# Shaping a minibinder for a bacterial ester cyclase

Target, a bacterial ester cyclase: MTNSEVSDQILKDFNSANWDGWKSAIADNAKMEDMATGQVAEGADACLAYAQQWKSMYPDMIGTLNNRIESGNTLVEECTWVGTNTGEIPMPDGSKIPATGKSVTVNNVLIFTFENGKMTSFKNYLDMMSMMGQLGLAG

Starting minibinder, 78 residues: AQELIDEAAEVLPLLAEAARKNRPGRPEYLFLFDFLRAFRRRFKDLVDEGAPPDEIASAREMLEIAIRSSRNTIAAGQ

Co-folded model of the target and the binder:
């Protein structure tokens, strides 16, 4: 499989919550960084937990690939994410915000690096200001 | 209602200062800043428009948690 085909499968497995499939595409020593919050996940298990955290907050979340640029082992992907916040939101002090019930549409840029057909690094540049604004809207 | 709105307004610059002092970039302080600002606005808007009491009570709870989380995180130095 090409790196782009592996990335397509990662998105498909995230959208369907197929976590065994999702984790199989992740290197054992992979690193994921959330560039909006500063969260870092090191190792395949922590990377899986990071992905599952999003589905816990937004169980119906679906990503759509809008654009992809490939250069060597690096992919840059523009995506749109739609979901409804029906799960608790974890706060940095360990407290949790009750689900807001709000739907969000948010864009991000994902930067992947691949080695031997597996993802080894992932950076998530999410439009956090837009997402927080939508969670704060009525209705 | 105004007391809670005012308290959130006092915490926002504390979060901005914590973000500036602790690192360049976007640690948990910037996340809390965005969250607190959005939920302060939501609570204020619901109060100003006379939204249903259950909506106002829910927004109040969320804002109270955001304020407490912000103060706890600032106090912990994270």
């Amino acid at each position: 499989m090409t790196n782009s085909e592996v990335s397509d499968q990662i998105l498909k497995d995230f959208n369907s919550a197929n976590w065994d499939g999702w984790k199989s595409a992740i290197a054992d020593n992979a690193k994921m960084e959330d560039m909006a919050t500063g969260q870092v996940a090191e190792g395949a298990d922590a990377c899986l937990a990071y992905a599952q955290q999003w589905k816990s907050m937004y169980p119906d979340m679906i990503g759509t690939l809008n654009n992809r640029i490939e250069s060597g082992n690096t992919l840059v992907e523009e995506c749109t994410w739609v979901g409804t916040n029906t799960g608790e939101i974890p706060m940095p002090d360990g407290s949790k915000i009750p689900a807001t019930g709000k739907s969000v549409t948010v864009n991000n840029v994902l930067i992947f690096t691949f080695e031997n057909g597996k993802m080894t690094s992932f950076k998530n540049y999410l439009d956090m200001m837009s997402m927080m604004g939508q969670l704060g809207l009525a209705g | 209602a105004q007391e809670l709105i005012d308290e959130a307004a006092e915490v926002l610059p504390l979060l901005a200062e914590a973000a500036r002092k602790n690192r360049p970039g976007r640690p948990e302080y910037l996340f809390l800043f965005d969250f607190l600002r959005a939920f302060r606005r939501r609570f204020k808007d619901l109060v100003d428009e006379g939204a249903p009491p259950d909506e106002i009570a829910s927004a109040r709870e969320m804002l109270e948690i955001a304020i407490r989380s912000s103060r706890n995180t600032i106090a912990a130095g994270q």

The site is largely hydrophobic: target Met91, Pro92, Ile97, Met128 and Met132 meet the binder's second and third helices, while target Asp93 offers a polar foothold. All structures and outcomes here are computed, with no binding measurements behind them.

Each round mutates the template, the best design so far, and is compared with it. Mutations carry forward only when a variant becomes the template.

## Around the target's Pro92 and Asp93

Round 1. What does Arg26Gln/Arg37Gln/Thr73Tyr do?

Prediction: It is expected to hurt greatly, leaving no reliable pose. Binder Arg26 has no steady contact, Arg37 only grazes target Met129, and Thr73 grazes target Pro92 and Asp93. Such faint contacts do not explain the loss.

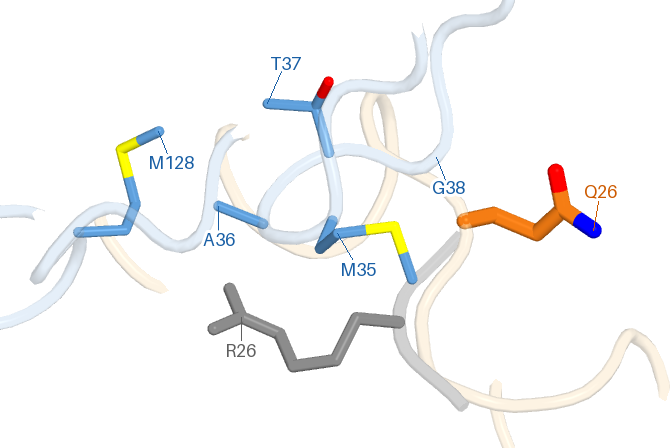
Arg26Gln, with the old side chain gray, the new one orange, and target residues including Met35, Thr37 and Met128 blue. Here and below, any dashes link polar atoms that lie close in one sampled model; the text counts only contacts that most of the models share.

Round 2. How does Leu32Val/Ile65Tyr/Thr73Lys fare?

Prediction: This variant is expected to be a much weaker binder, and its placement is uncertain. In the template, Leu32 rests on target Pro92 and Ile65 on target Ile97. Valine may fall short, or tyrosine may crowd its neighbor.

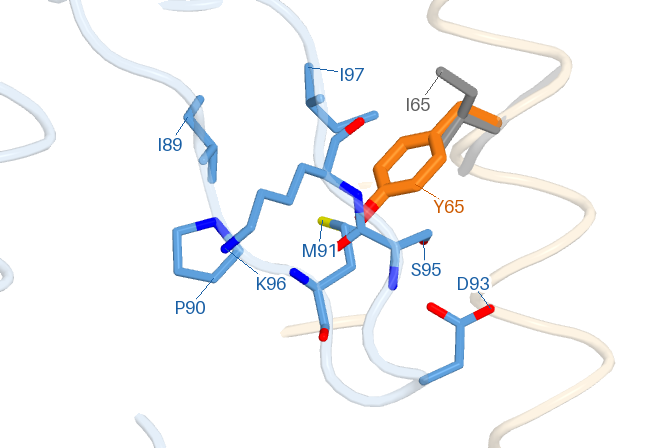
Ile65Tyr with target Met91, Asp93 and Ile97.

Round 3. What follows from Ser69Asp/Thr73Met?

Prediction: Predicted binding is sharply reduced, with no dependable pose. Binder Ser69 touches target Met91 and hydrogen-bonds to target Asp93. Aspartate would bring two negative charges together, a plausible cause, though Thr73Met may contribute.

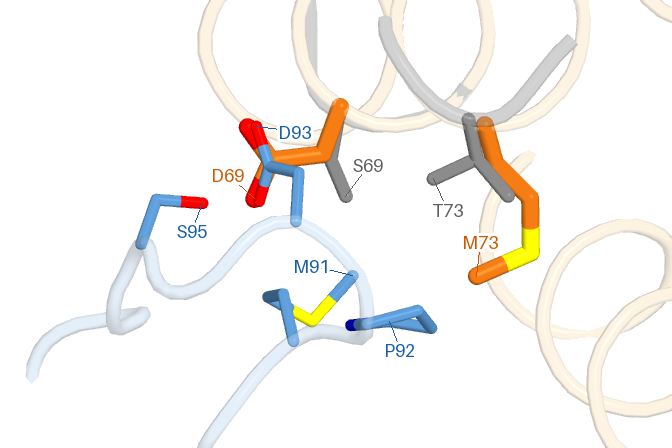
Ser69Asp/Thr73Met with target Met91, Pro92 and Asp93.

Round 4. Does Arg26Glu/Glu28Tyr help or hurt?

Prediction: The pair is expected to hurt badly, and the model cannot settle on a complex. Binder Glu28 lies against target Pro92, where a rigid ring may fit poorly. The charge reversal at binder position 26 could also matter.

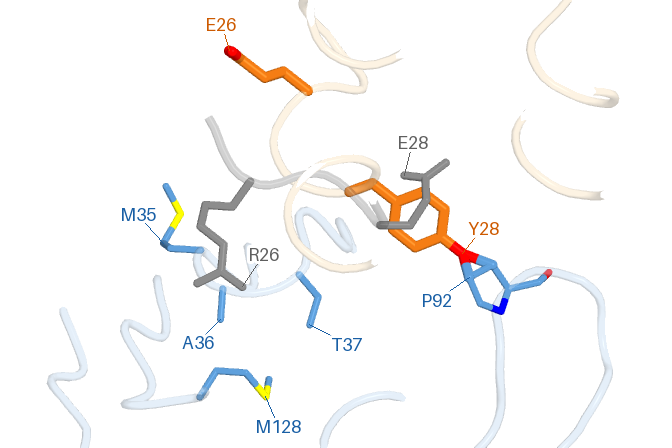
Arg26Glu/Glu28Tyr with target Met35, Thr37 and Pro92.

Round 5. What is the effect of Glu28Asn/Asp34Pro/Arg37Asp?

Prediction: By the model, this design is far less likely to bind, and no clear pose emerges. Binder Asp34 only brushes target Met128, Met129 and Met132, but proline lacks a backbone amide hydrogen and may disrupt the second helix. The shorter Asn28 might also miss target Pro92.

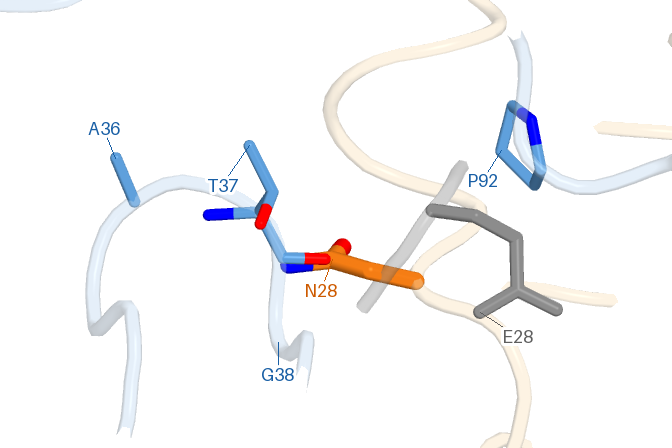
Glu28Asn with target Thr37, Gly38 and Pro92.

Round 6. How does Glu28Met/Phe31Tyr compare?

Prediction: Predicted binding is greatly improved, and this becomes the template. Binder Met28 keeps the contact with target Pro92 and adds a backbone-to-backbone hydrogen bond with target Thr37. Binder Tyr31 stays against target Met128 and Met132, trading Met91 and Pro92 for Thr37. Flexible methionine and a hydroxyl-tipped ring may suit this border between greasy and polar surface, but neither mutation can take sole credit.

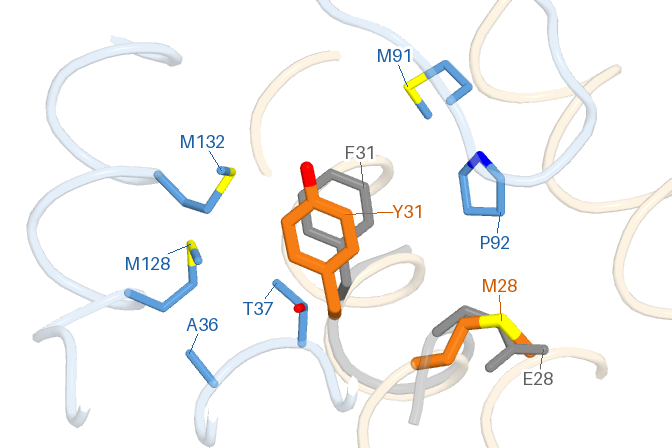
Glu28Met/Phe31Tyr with target Thr37, Pro92, Met128 and Met132.

## The hydrophobic patch at the target's Ile97 and Met132

Round 7. What does Arg42Met/Ser69Asn do?

Prediction: It is predicted to destabilize the complex severely, leaving the pose unresolved. Binder Arg42 lies against target Gly136, and methionine removes its charge. Asparagine can form hydrogen bonds, but may be too large for Ser69's place beside target Met91 and Asp93.

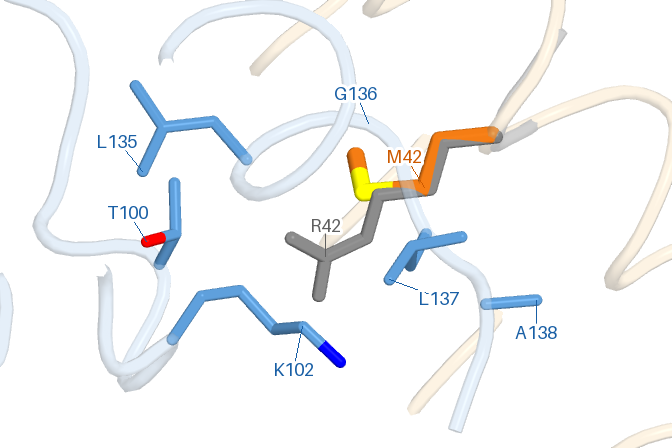
Arg42Met with target Lys102, Gly136 and Leu137.

Round 8. What happens with Met28Tyr/Ala38Ile?

Prediction: A much weaker binder is expected, with no trustworthy placement. Binder Ala38 sits against target Met132, where branched isoleucine may not fit. Tyrosine could also disturb the contacts Met28 makes with target Thr37 and Pro92.

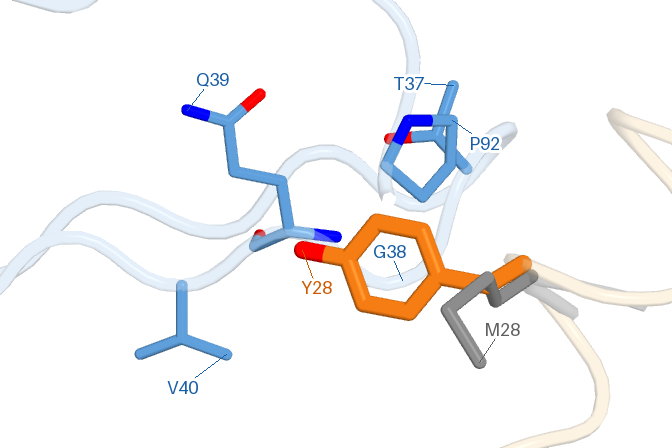
Met28Tyr with target Thr37, Gln39 and Pro92.

Round 9. Does Tyr31Lys/Ala66Gly help or hurt?

Prediction: It is expected to hurt greatly, and the bound arrangement is uncertain. Lysine replaces the binder ring that covers target Thr37, Met128 and Met132, probably putting charge on greasy surface. Binder Ala66 hardly reaches target Ile97, but glycine may loosen the third helix.

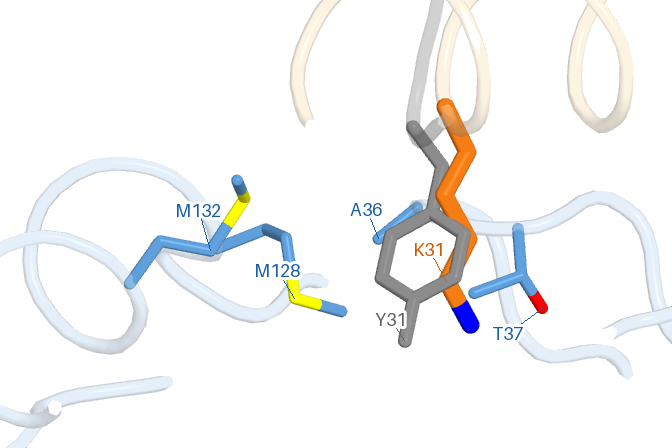
Tyr31Lys with target Thr37, Met128 and Met132.

Round 10. How does Phe39Lys/Ile65Ser fare?

Prediction: Modelled binding is steeply reduced, without a reliable pose. Binder Phe39 contacts target Thr100, while Ile65 meets target Ile97 and Pro98. Making both polar probably sacrifices hydrophobic packing.

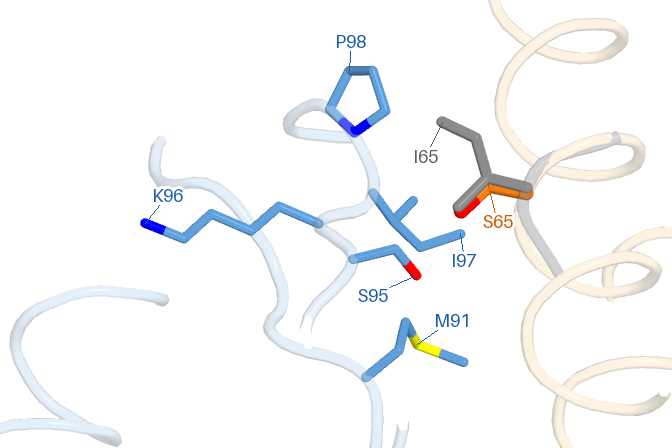
Ile65Ser with target Met91, Ile97 and Pro98.

Round 11. What follows from Phe35Met/Ser69Asn?

Prediction: The model finds this variant far less likely to bind and cannot place it securely. Binder Phe35 spans target Ile89, Met91, Ile97 and Met132, a patch methionine may fill less well. However, Ser69Asn also appears in round 7 and could account for both losses.

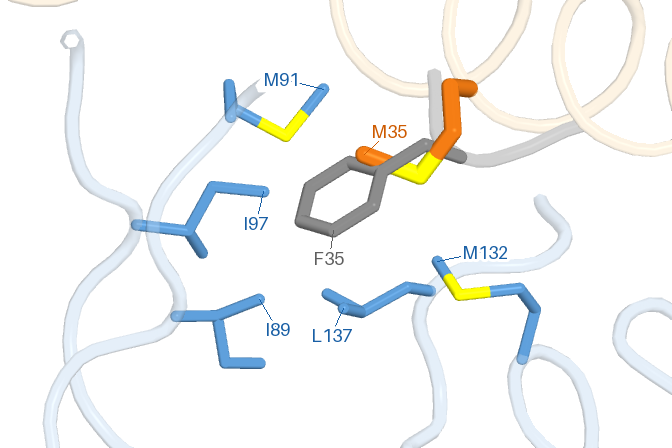
Phe35Met with target Ile89, Met91, Ile97 and Met132.

## The target's flanking loops and the surface between them

Round 12. What is the effect of Pro27Arg/Asp45Arg/Met62Val?

Prediction: The trio is expected to help, and the variant becomes the template. Binder Arg27 keeps proline's contact with target Gly38, and also lies along target Met35 and hydrogen-bonds to its backbone. Where Asp45 only grazes target Ala138, Arg45 bonds to the backbone of target Gly139. Binder Val62 meets target Leu137 in place of Ile97, Pro98 and Thr100.

Elsewhere, binder Tyr31 gains target Pro92, Phe39 gains target Met132, Phe35 trades target Ile97 for Met128, and Met28 loses its backbone bond. Arginine's long reach to exposed backbone may explain the gain, though no mutation is tested alone.

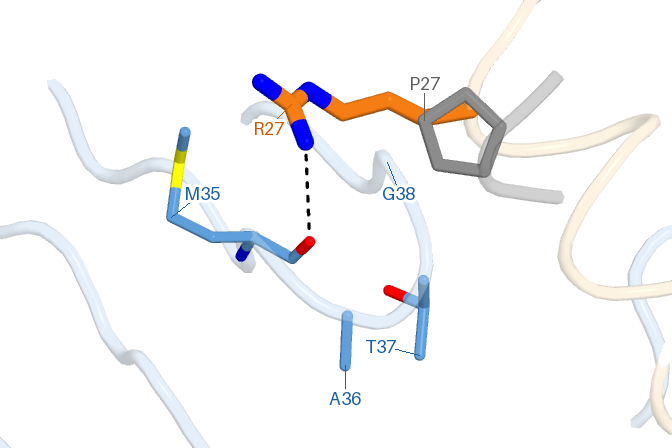
Pro27Arg with target Met35, Thr37 and Gly38.

Round 13. How does Phe35Tyr/Arg45Glu/Ala66Gln compare?

Prediction: It is expected to be a far weaker binder. Binder Glu45 loses the hydrogen bond to target Gly139, plausibly because glutamate cannot donate one. Binder Tyr35 keeps target Met128 and Met132 and adds Met129, while Gln66, like alanine, scarcely reaches target Met91. Although binder Ala38 gains target Ala138, Tyr31 leaves target Pro92, Phe39 leaves target Met132, and Arg42 loses a bond to the backbone of target Gly136.

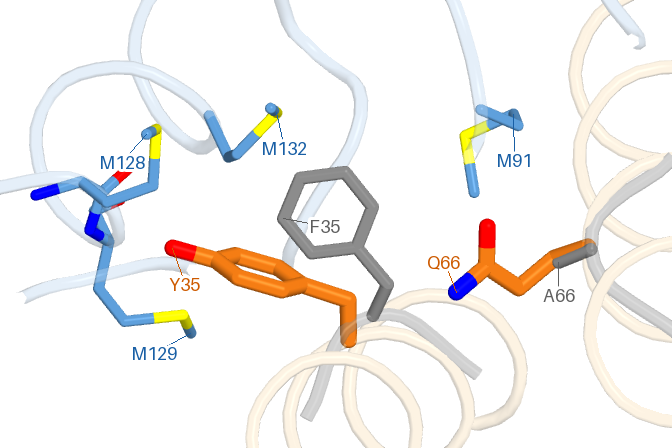
Phe35Tyr/Ala66Gln with target Met91, Met128, Met129 and Met132.

Round 14. What does Phe35Arg/Asn72Val do?

Prediction: These mutations are predicted to destabilize the complex greatly, and no convincing pose remains. Arginine would put charge where Phe35 meets target Met128 and Met132. Valine's side chain cannot reproduce Asn72's hydrogen bond to target Asp93. Either change could be responsible.

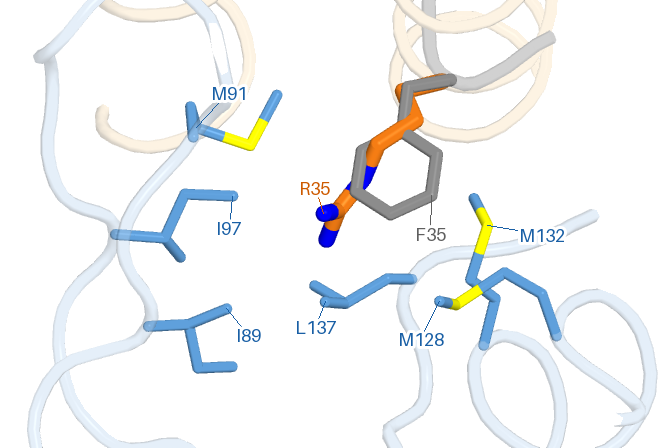
Phe35Arg with target Met91, Ile97, Met128 and Met132.

Round 15. What happens with Met28Arg/Phe39Val?

Prediction: Predicted binding is improved, making this the template. Binder Arg28 retains target Pro92, adds target Gly38 and Gln39, and hydrogen-bonds to the backbone of target Thr37. Whereas Phe39 presses on target Ile97, Met132 and Leu137, Val39 only skims the latter two, and binder Phe35 shifts from target Met128 back to Ile97. The new arginine contacts may outweigh the lost packing, or valine may make room for Phe35.

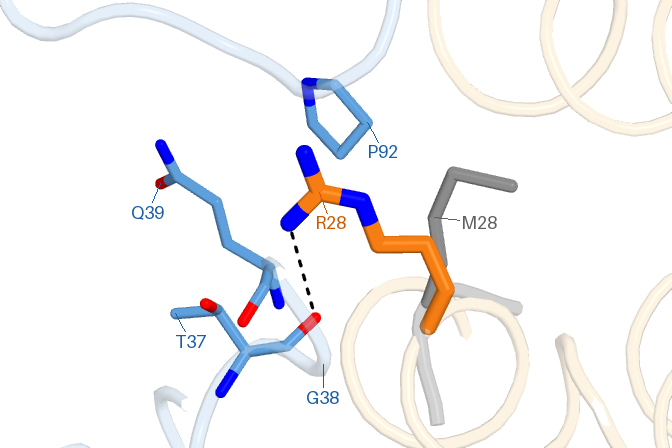
Met28Arg with target Thr37, Gly38, Gln39 and Pro92.

Round 16. Does Tyr31Gln/Ala38Met help or hurt?

Prediction: The pair is expected to hurt badly. Binder Met38 settles against target Met132 and Ala138, which alanine only brushes. Binder Gln31, however, keeps only target Thr37, losing Pro92 and Met128. As in round 9, removing the ring may be the main cost.

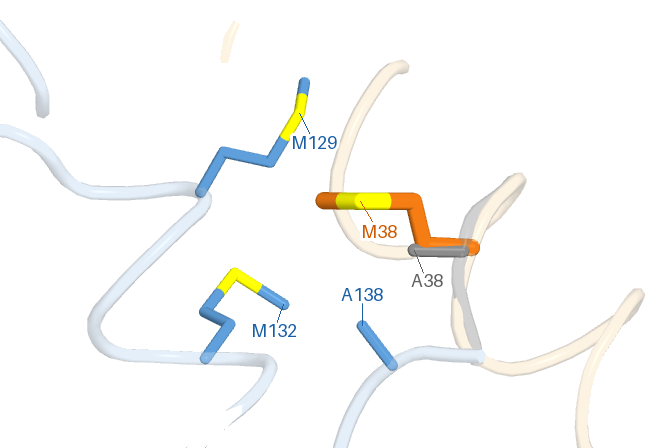
Ala38Met with target Met129, Met132 and Ala138.

## The whole interface

The best design comes from round 15 and carries Pro27Arg/Glu28Arg/Phe31Tyr/Phe39Val/Asp45Arg/Met62Val. It is expected to be a much stronger binder than the start, and its interface is modelled with confidence.

Final sequence: AQELIDEAAEVLPLLAEAARKNRPGRRRYLYLFDFLRAVRRRFKRLVDEGAPPDEIASAREVLEIAIRSSRNTIAAGQ

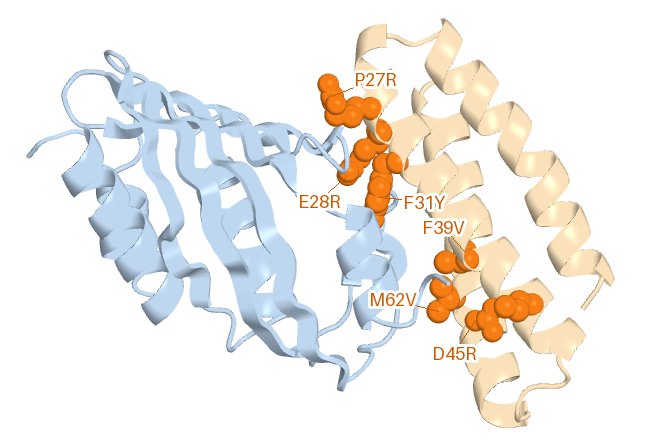
The final complex, with the target pale blue, the binder pale orange, and side chains that differ from the start as orange spheres.

At the center, the predictions favor aromatic binder residues: Tyr31 against target Thr37, Pro92 and Met128, and Phe35 against target Met91, Ile97, Met132 and Leu137. The binder's aliphatic Leu32, Val62 and Ile65 complete this packing, and its position 39 need not be large.

At the edges, they favor long hydrogen-bond donors, with binder Arg27, Arg28, Arg42 and Arg45 reaching the target backbone at Met35, Thr37, Gly136 and Gly139, respectively. Target Asp93 is served by neutral polar partners, the binder's small Ser69 and its Asn72.

Because mutations come in groups, what to avoid is an inference. The predictions disfavor binders that lose the ring at 31, replace Phe35, put tyrosine at 28 or 65, enlarge 38 or 69, place an acid at 45 or 69, or introduce proline or glycine in mid-helix.